# Fitting an antibody to a polar patch on TraR

The site on the conjugal transfer protein TraR from *Solimonas fluminis* posed a chemical problem: its loops and flanking helices were rich in carboxylates and amides, with few hydrophobic side chains. Such groups are well served by water, so a binder that covers them must supply replacement hydrogen bonds.

Target sequence: MPSSFDRMRFLEAERGRMTDQLARLESLRQHREDPVSPDFSEQIQQCQNDPVVEKLEAAARATLAQLDRAIERLSKQQGELCEDCGQAIDVARLKVLPAATRCRNCEEHRPSH

Starting antibody Fv: VH: QVQLVQSGAEVKKPGSSVKVSCKASGGSLSRAQVSWVRQAPGQGLEWMGWIVPISGKTNYAQKFQGRVIITADESSNTAYMELNSLKSEDTAVYYCAKVPSLDDDVEDLSSTNALHIWGQGTMVTVSS VL: DIVLTQTPLSLPVSLGDQASISCRSSQSLLYRDGSTFLHWYLQKPGQSPKLLIYKASNRASGVPDRFSGSGSGTDFTLKISRVEAEDLGVYFCSQWHPKTGYTFGAGTKLELK

Co-folded model of the target and the binder:
């Protein structure tokens, strides 16, 4: 099974990556530009108000929230426990989904959206 | 190996309360899920609820909601079950039992939700 | 709640007999990943229950191979190929549900004729 140290380092790196991705998506949507060469201005404006950019931004926010929750639980020695039923999350599941906070059974009994 | 040792037998009057303890040795209860299960004389097993001591999270069977309080003390490695407003039909042996966790070195049983380790039971008799 | 119905409630045998105990669930215990959280316990007189079979068909550590479990969905069977004296006692099936917890069958008493 992954050690809590190894999983924590992975989650923190992924959080950083998603934070950077979210900041870029917000900049594209809100016309936020650092001093940008003219070469980039048309591409940025083409992404303004694009429904695809809004969906990507929402997905990134959800991913970041889950990463934050997983990191917080792992720091409290609860990262290997299902947040719903308190039983151990399967090791194979944590290898595939390091940010999981629920066991497979509790996840299967949640409503879709 | 983890062992669960429960408090001794009790005789109670109707209307009173009982609090049974379940102390672990050979391992920590902090990251375990601990259940309480009772068995009336000559009857089957009846789940009452569980606790995860490190978080304090509990879940109670609907039949016992409002009458049972399950708690834990991490510093003494002990879980407790308190049953209030006792009636004669509450006469039973009360067991604590736990699901294996990764801390227990029984990996093939982790995430199975099977109650692997059981205390010796505590007889609670409710009579006038 | 999920109701588990065991039959028979009493099973008189001679040593060396094959024994078969049924557990029927009021609803399917089959999860999307193929898992089934149906377990079997043996309680000998004056003792706590002991886990025999987990997830329908897997023997717990130290359980002799004369015990076997089978079934899926709603219909489950525990078989003992050759009953020995140490096998006498009460057998319980149980299930786990992430929202409602555990329920148990009423028990099957395996006893000498």
């Amino acid at each position: 099974m992954p050690s809590s140290f190894d999983r924590m380092r992975f989650l923190e790196a992924e959080r950083g990556r998603m934070t950077d991705q979210l900041a870029r998506l917000e900049s594209l949507r809100q016309h936020r530009e650092d001093p940008v060469s003219p070469d980039f201005s048309e591409q940025i404006q083409q992404c303004q108000n694009d429904p695809v950019v809004e969906k990507l931004e929402a997905a990134a926010r959800a991913t970041l929230a889950q990463l934050d929750r997983a990191i917080e639980r792992l720091s409290k020695q609860q990262g290997e426990l299902c947040e719903d039923c308190g039983q151990a999350i399967d090791v194979a599941r944590l290898k595939v989904l390091p940010a999981a906070t629920r066991c497979r059974n509790c996840e299967e009994h949640r409503p879709s959206h | 190996q983890v062992q669960l040792v429960q408090s001794g037998a009790e005789v109670k009057k109707p209307g009173s309360s009982v609090k049974v303890s379940c102390k672990a040795s050979g391992g920590s209860l902090s990251r375990a899920q601990v259940s309480w299960v009772r068995q009336a004389p000559g009857q089957g097993l009846e789940w009452m609820g569980w606790i995860v001591p490190i978080s304090g999270k509990t879940n109670y069977a609907q039949k016992f909601q409002g009458r049972v309080i399950i708690t834990a003390d991490e510093s003494s490695n002990t879980a407790y079950m308190e049953l209030n407003s006792l009636k004669s039909e509450d006469t039973a042996v009360y067991y604590c039992a736990k699901v294996p966790s990764l801390d227990d070195d029984v990996e093939d049983l982790s995430s199975t939700n099977a109650l692997h380790i059981w205390g010796q039971g505590t007889m609670v008799t409710v009579s006038s | 709640d999920i109701v588990l119905t065991q039959t028979p409630l009493s099973l008189p045998v001679s040593l060396g007999d094959q024994a078969s105990i049924s557990c029927r669930s009021s609803q399917s215990l089959l999860y999307r990943d193929g898992s089934t959280f149906l377990h079997w316990y043996l309680q000998k007189p004056g003792q706590s229950p002991k886990l025999l079979i987990y997830k329908a068909s897997n023997r717990a550590s130290g359980v002799p191979d004369r015990f076997s479990g089978s079934g899926s969905g709603t219909d489950f069977t525990l078989k003992i190929s050759r009953v020995e004296a140490e096998d006498l006692g009460v057998y319980f099936c149980s299930q786990w549900h992430p929202k409602t917890g555990y329920t148990f069958g009423a028990g099957t008493k395996l006893e000498l004729k």

H: and L: mark the antibody's heavy and light chains, and unprefixed residues belong to TraR. Numbering runs sequentially along each chain. All structures and effects here came from computer prediction, not measurement.

In the starting model, the heavy chain covered the loop from Gln77 to Gln87, while the light chain lay mostly against the helix from Arg104 to His109. The chains met around Cys85 and Gln87. Each variant was made from, and compared with, the incumbent, the leading design at that point.

## H:Lys57→Ser

H:Lys57→Ser weakened the modelled interaction. The CDR-H2 lysine had rested against Glu83 and Asp84, whereas serine only grazed Glu83. Farther away, H:Gln33 and H:Asn113 lost their hydrogen bonds to Gln87. A long, positive side chain probably suited this acidic stretch better.

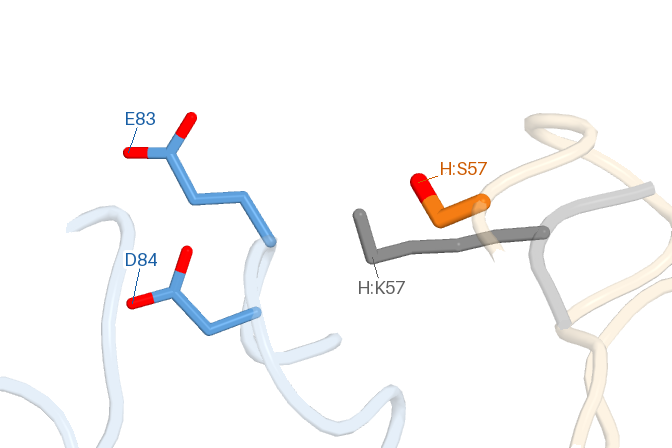
H:Lys57→Ser beside Glu83 and Asp84, with the old side chain gray, the new one orange and target residues blue. These views use one predicted model apiece and draw its polar contacts as dashes; a bond that most other predictions lack is treated as absent in the text.

## H:Leu102→Arg

H:Leu102→Arg came out behind in the prediction. Leucine, in CDR-H3, had touched Glu80; arginine formed a salt bridge with it and a hydrogen bond to the Ile89 backbone. These attractive contacts did not explain the decline, though exposed salt bridges often return little once the cost of displacing water is paid.

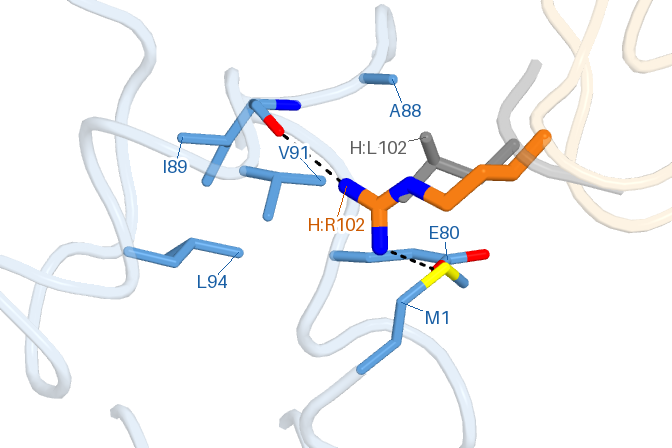
H:Leu102→Arg among Glu80, Ala88, Ile89 and Val91.

## H:Ile54→Leu

H:Ile54→Leu underperformed badly in silico. Isoleucine, in CDR-H2, had nestled against Gln77 and Gln78, and the variant could not be placed reliably on the target. Since the two residues are isomers, shape may have mattered: isoleucine branches at the β-carbon, leucine one carbon farther out.

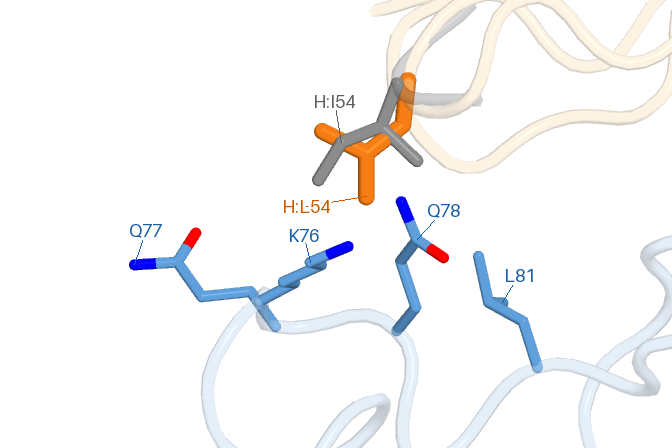
H:Ile54→Leu near Lys76, Gln77, Gln78 and Leu81.

## L:Arg32→Lys/L:His97→Gln

The prediction was essentially unchanged by L:Arg32→Lys/L:His97→Gln. In CDR-L1, arginine had only brushed Glu108, while lysine lay against it and bonded to it through its own backbone. In CDR-L3, glutamine kept histidine's contact with His109 and added a hydrogen bond. Extra polar contacts thus brought no net gain.

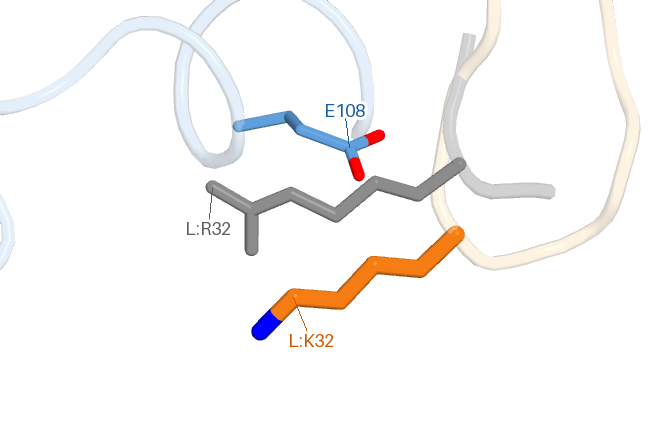
The L:Arg32→Lys mutation of this pair, beside Glu108.

## H:Gln33→Tyr/H:Leu102→Trp

With H:Gln33→Tyr/H:Leu102→Trp, the modelled interaction became much weaker. The CDR-H1 glutamine had hydrogen-bonded to Gln87 and the Cys85 backbone, and leucine had met Glu80. No trustworthy arrangement emerged with the two aromatics, and this variant alone could not apportion the blame.

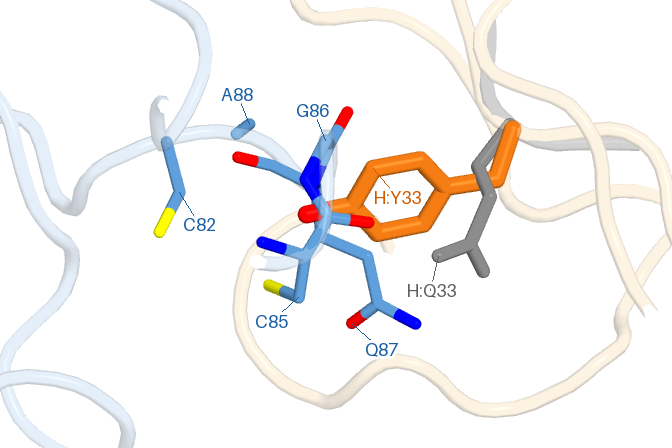
H:Gln33→Tyr laid onto the earlier design's pose, near Cys85, Gly86 and Gln87.

## H:Gln33→Tyr

Alone, H:Gln33→Tyr also fell far behind in the prediction, again without a dependable pose. It was therefore enough to account for the preceding loss, leaving the tryptophan untested. A rigid ring probably could not fit where the slender amide had bridged Cys85 and Gln87.

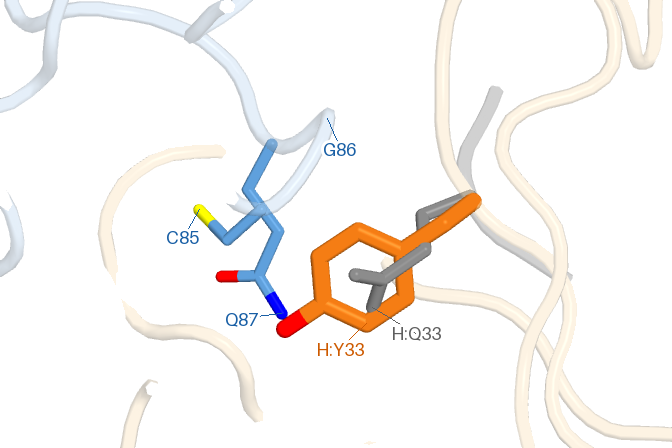
H:Gln33→Tyr superposed on the earlier design's pose, with Cys85, Gly86 and Gln87.

## L:Phe37→Leu

L:Phe37→Leu ran level with the incumbent in silico. The CDR-L1 ring had leaned on Asn105, which leucine scarcely reached. H:Gln33 and H:Val99 lost contact with Gln87, but the backbones of H:Ser111 and H:Thr112 bonded to it, and H:Ser110 bonded to Asp90. This rearrangement may have offset the losses.

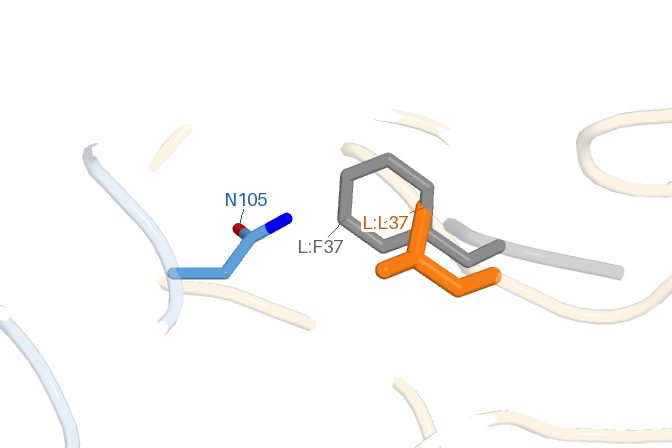
L:Phe37→Leu next to Asn105.

## L:Trp96→Leu

The modelled interaction grew weaker with L:Trp96→Leu. The CDR-L3 indole had spanned Cys85, Gln87 and Asn105, linking the target's loop and helix. Leucine only skimmed Cys85 and Asn105, and H:Gln33 let go of Gln87. New contacts at Glu83 and Glu108 apparently could not replace that broad central surface.

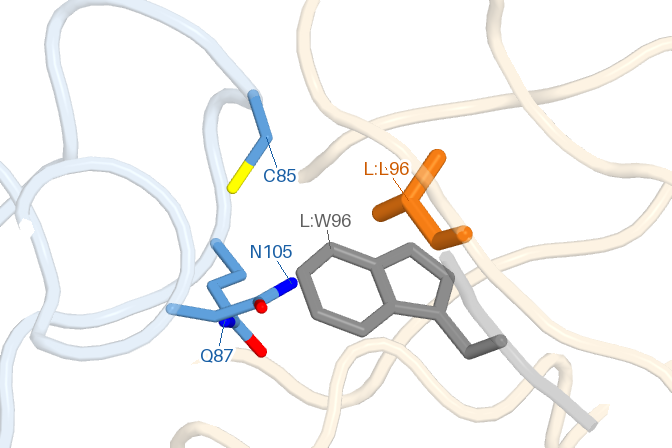
L:Trp96→Leu facing Cys85, Gln87 and Asn105.

## H:Ile54→Val/H:Leu102→His

H:Ile54→Val/H:Leu102→His underperformed in silico. Valine, β-branched but shorter, kept Gln78 and lost Gln77. Histidine retained Glu80, reached Ala88 and Val91, and hydrogen-bonded to the Ile89 backbone. The loss at one position may have outweighed a gain at the other, but the effects could not be separated.

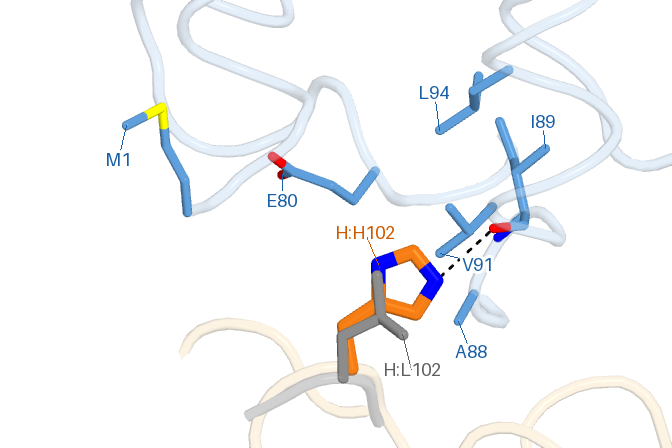
The H:Leu102→His mutation of this pair, with Glu80, Ala88, Ile89 and Val91.

## H:Val52→Leu

H:Val52→Leu finished behind the incumbent in the prediction. The CDR-H2 valine had sat over Gly86, whereas leucine met Leu81 instead. Gln87 lost its hydrogen bond with L:Tyr102 and its packing against H:Gln33. Glycine permits a close approach, and the longer side chain may have pushed the loop away.

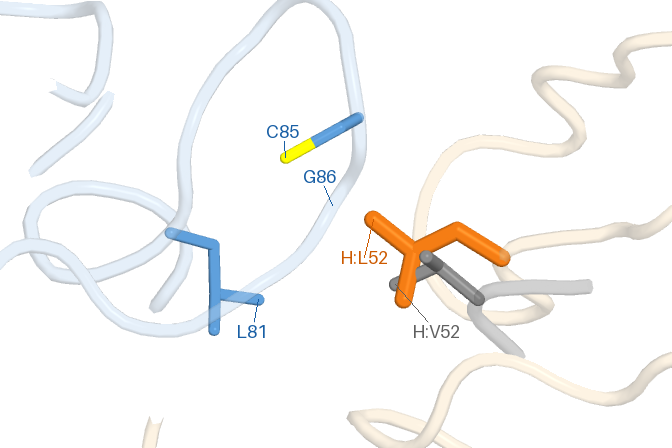
H:Val52→Leu near Leu81, Cys85 and Gly86.

## H:Ile54→Leu/L:Phe37→Met

H:Ile54→Leu/L:Phe37→Met sharply weakened the modelled interaction. The original residues had touched Gln77 and Gln78, and Asn105, respectively; their replacements had no credible placement. Because H:Ile54→Leu had done similar harm alone, little could be learned about methionine.

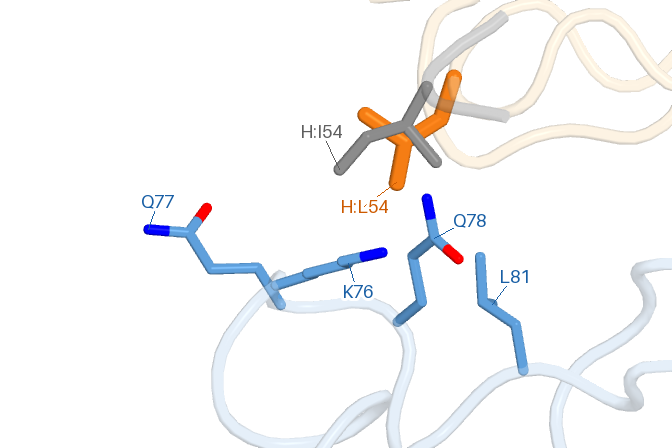
The H:Ile54→Leu mutation of this pair, beside Gln77, Gln78 and Leu81.

## L:Arg32→Lys

By itself, L:Arg32→Lys made no appreciable difference in silico. Lysine touched Glu108 more fully than arginine had, while L:Pro98 slipped off Asn105. Either positive side chain seemed acceptable here.

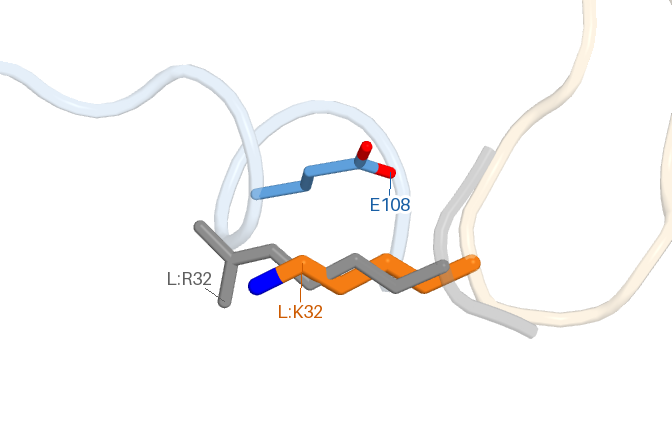
L:Arg32→Lys alongside Glu108.

## H:Lys57→Glu/L:Phe37→Met

H:Lys57→Glu/L:Phe37→Met came out far behind in the prediction, with the antibody's position left uncertain. Glutamate would bring a negative charge to where lysine had met Glu83 and Asp84, making repulsion plausible. Methionine's replacement of the ring at Asn105 was never tested alone, however, and could have contributed.

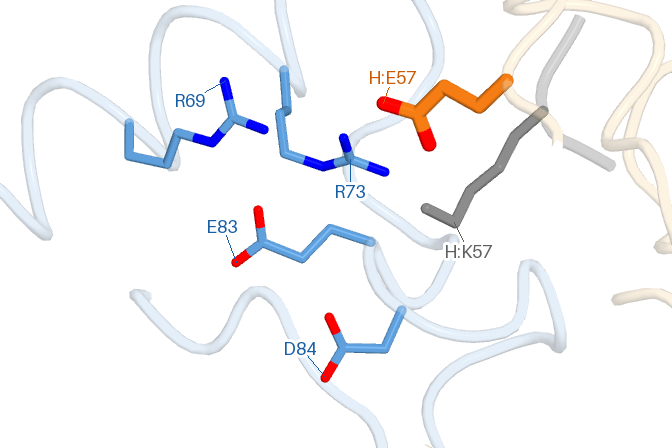
The H:Lys57→Glu mutation of this pair, with Arg69, Arg73, Glu83 and Asp84.

## H:Leu102→Tyr

H:Leu102→Tyr strengthened the modelled interaction, and this variant became the incumbent. Where leucine had touched only Glu80, tyrosine also lay against Pro2, Ala88 and Val91 and hydrogen-bonded to the backbones of Ile89 and Val91. H:Asn113 gave up its bond to Gln87.

Arginine and histidine had also bonded to Ile89, so that bond was no guarantee of improvement. Tyrosine's advantage probably lay in pairing a ring against nonpolar side chains with a hydroxyl that also reached the Val91 backbone.

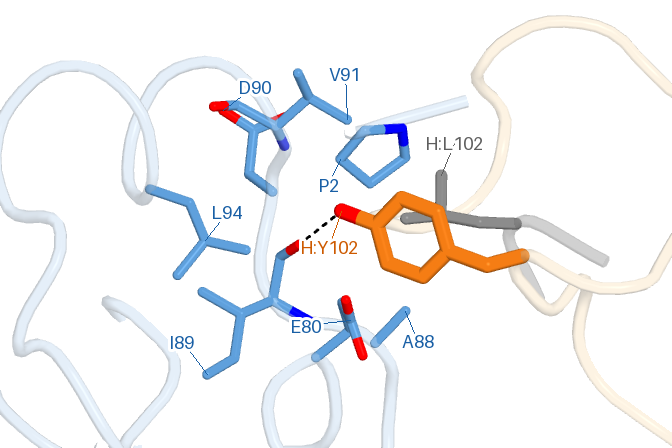
H:Leu102→Tyr among Pro2, Glu80, Ala88, Ile89 and Val91.

## L:Asp33→Trp

L:Asp33→Trp underperformed the tyrosine-bearing incumbent in silico. The CDR-L1 aspartate had formed a salt bridge with Arg104. Tryptophan gave that up, spreading over Arg104, Glu107 and Glu108 and bonding to Glu108 through its backbone. Across the interface, H:Ile54 lost Gln77 and Gln78, although new hydrogen bonds appeared elsewhere. Bulk seemed a poor substitute for the matched charge.

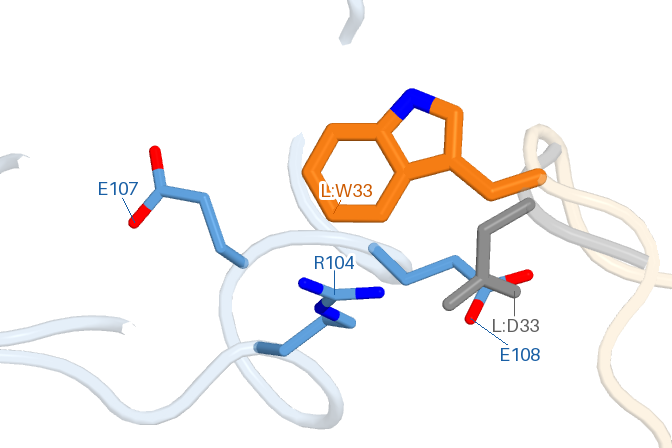
L:Asp33→Trp with Arg104, Glu107 and Glu108, the old binder laid onto the new pose.

## H:Tyr102→Gln/H:Ser110→Lys

The modelled interaction was far weaker after H:Tyr102→Gln/H:Ser110→Lys, and no convincing pose was found. These CDR-H3 mutations removed the ring that had reached Ala88 and Val91 and put a long cation where serine had brushed Ala88. Losing tyrosine was a likely cause, but crowding by lysine could not be excluded.

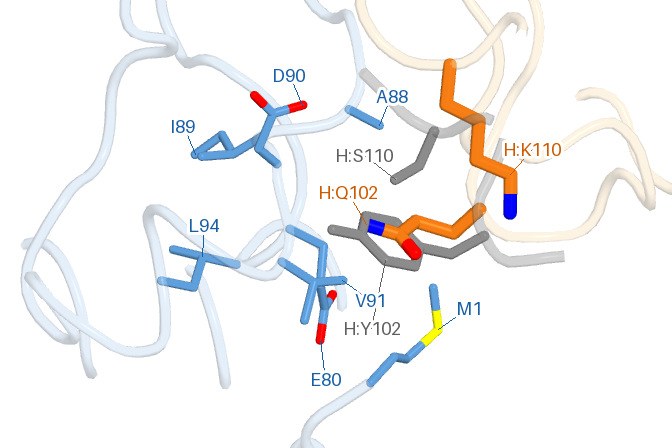
H:Tyr102→Gln/H:Ser110→Lys near Glu80, Ala88, Ile89, Asp90 and Val91.

## H:Val99→Thr/L:Thr36→Ser

H:Val99→Thr/L:Thr36→Ser came out ahead in the prediction, and both mutations were kept. In the incumbent, the CDR-H3 valine had only grazed Gln87; threonine, similar in shape but polar, settled against it. Neither residue at L:36, in CDR-L1, made steady contact with TraR. Elsewhere, H:Arg31 bonded to the Gln77 backbone, and H:Lys57 to the backbones of Glu83 and Asp84. Threonine may have suited the neighboring amide, or serine may have adjusted its loop; neither was tested alone.

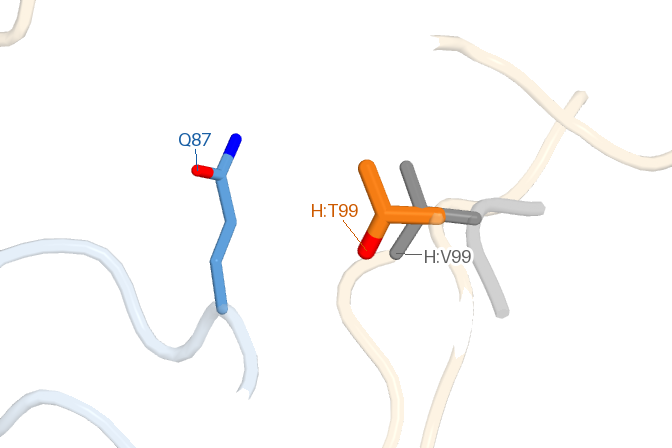
The H:Val99→Thr mutation of this pair, beside Gln87.

## The final design

The best design overall carried H:Val99→Thr/H:Leu102→Tyr/L:Thr36→Ser. It outperformed the starting antibody by a wide margin in silico, although confidence in its predicted interface was only moderate.

Final sequence: VH: QVQLVQSGAEVKKPGSSVKVSCKASGGSLSRAQVSWVRQAPGQGLEWMGWIVPISGKTNYAQKFQGRVIITADESSNTAYMELNSLKSEDTAVYYCAKTPSYDDDVEDLSSTNALHIWGQGTMVTVSS VL: DIVLTQTPLSLPVSLGDQASISCRSSQSLLYRDGSSFLHWYLQKPGQSPKLLIYKASNRASGVPDRFSGSGSGTDFTLKISRVEAEDLGVYFCSQWHPKTGYTFGAGTKLELK

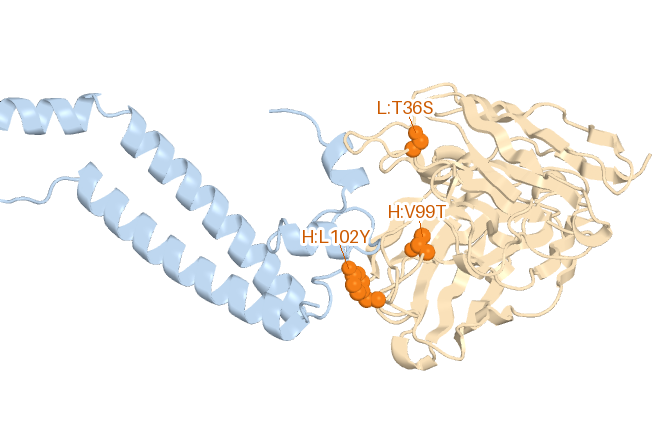
The final complex, with TraR pale blue, the antibody pale orange and side chains that differ from the start as orange spheres.

## What TraR wanted from a binder

At the center, around Cys85, Gly86 and Gln87, the predictions favored a close fit: a slim amide at H:33, a compact valine at H:52 and a broad indole at L:96. Beside it, they favored tyrosine at H:102, covering Ala88 and Val91 while bonding to the target's backbone. Threonine at H:99 and serine at L:36 were supported only as a pair.

Toward the edges, they favored isoleucine at H:54 against Gln77 and Gln78, a long cation at H:57 beside Glu83 and Asp84, and a carboxylate at L:33 opposite Arg104. Conservative changes at L:32, L:37 and L:97 were tolerated without predicted benefit.

The predictions argued against enlarging H:33 or H:52, shrinking L:96 or H:57, and placing leucine at H:54, arginine at H:102 or tryptophan at L:33. Added contacts alone were a poor guide, and the favored side chains appeared to match both the shape and the polarity of the surface they covered.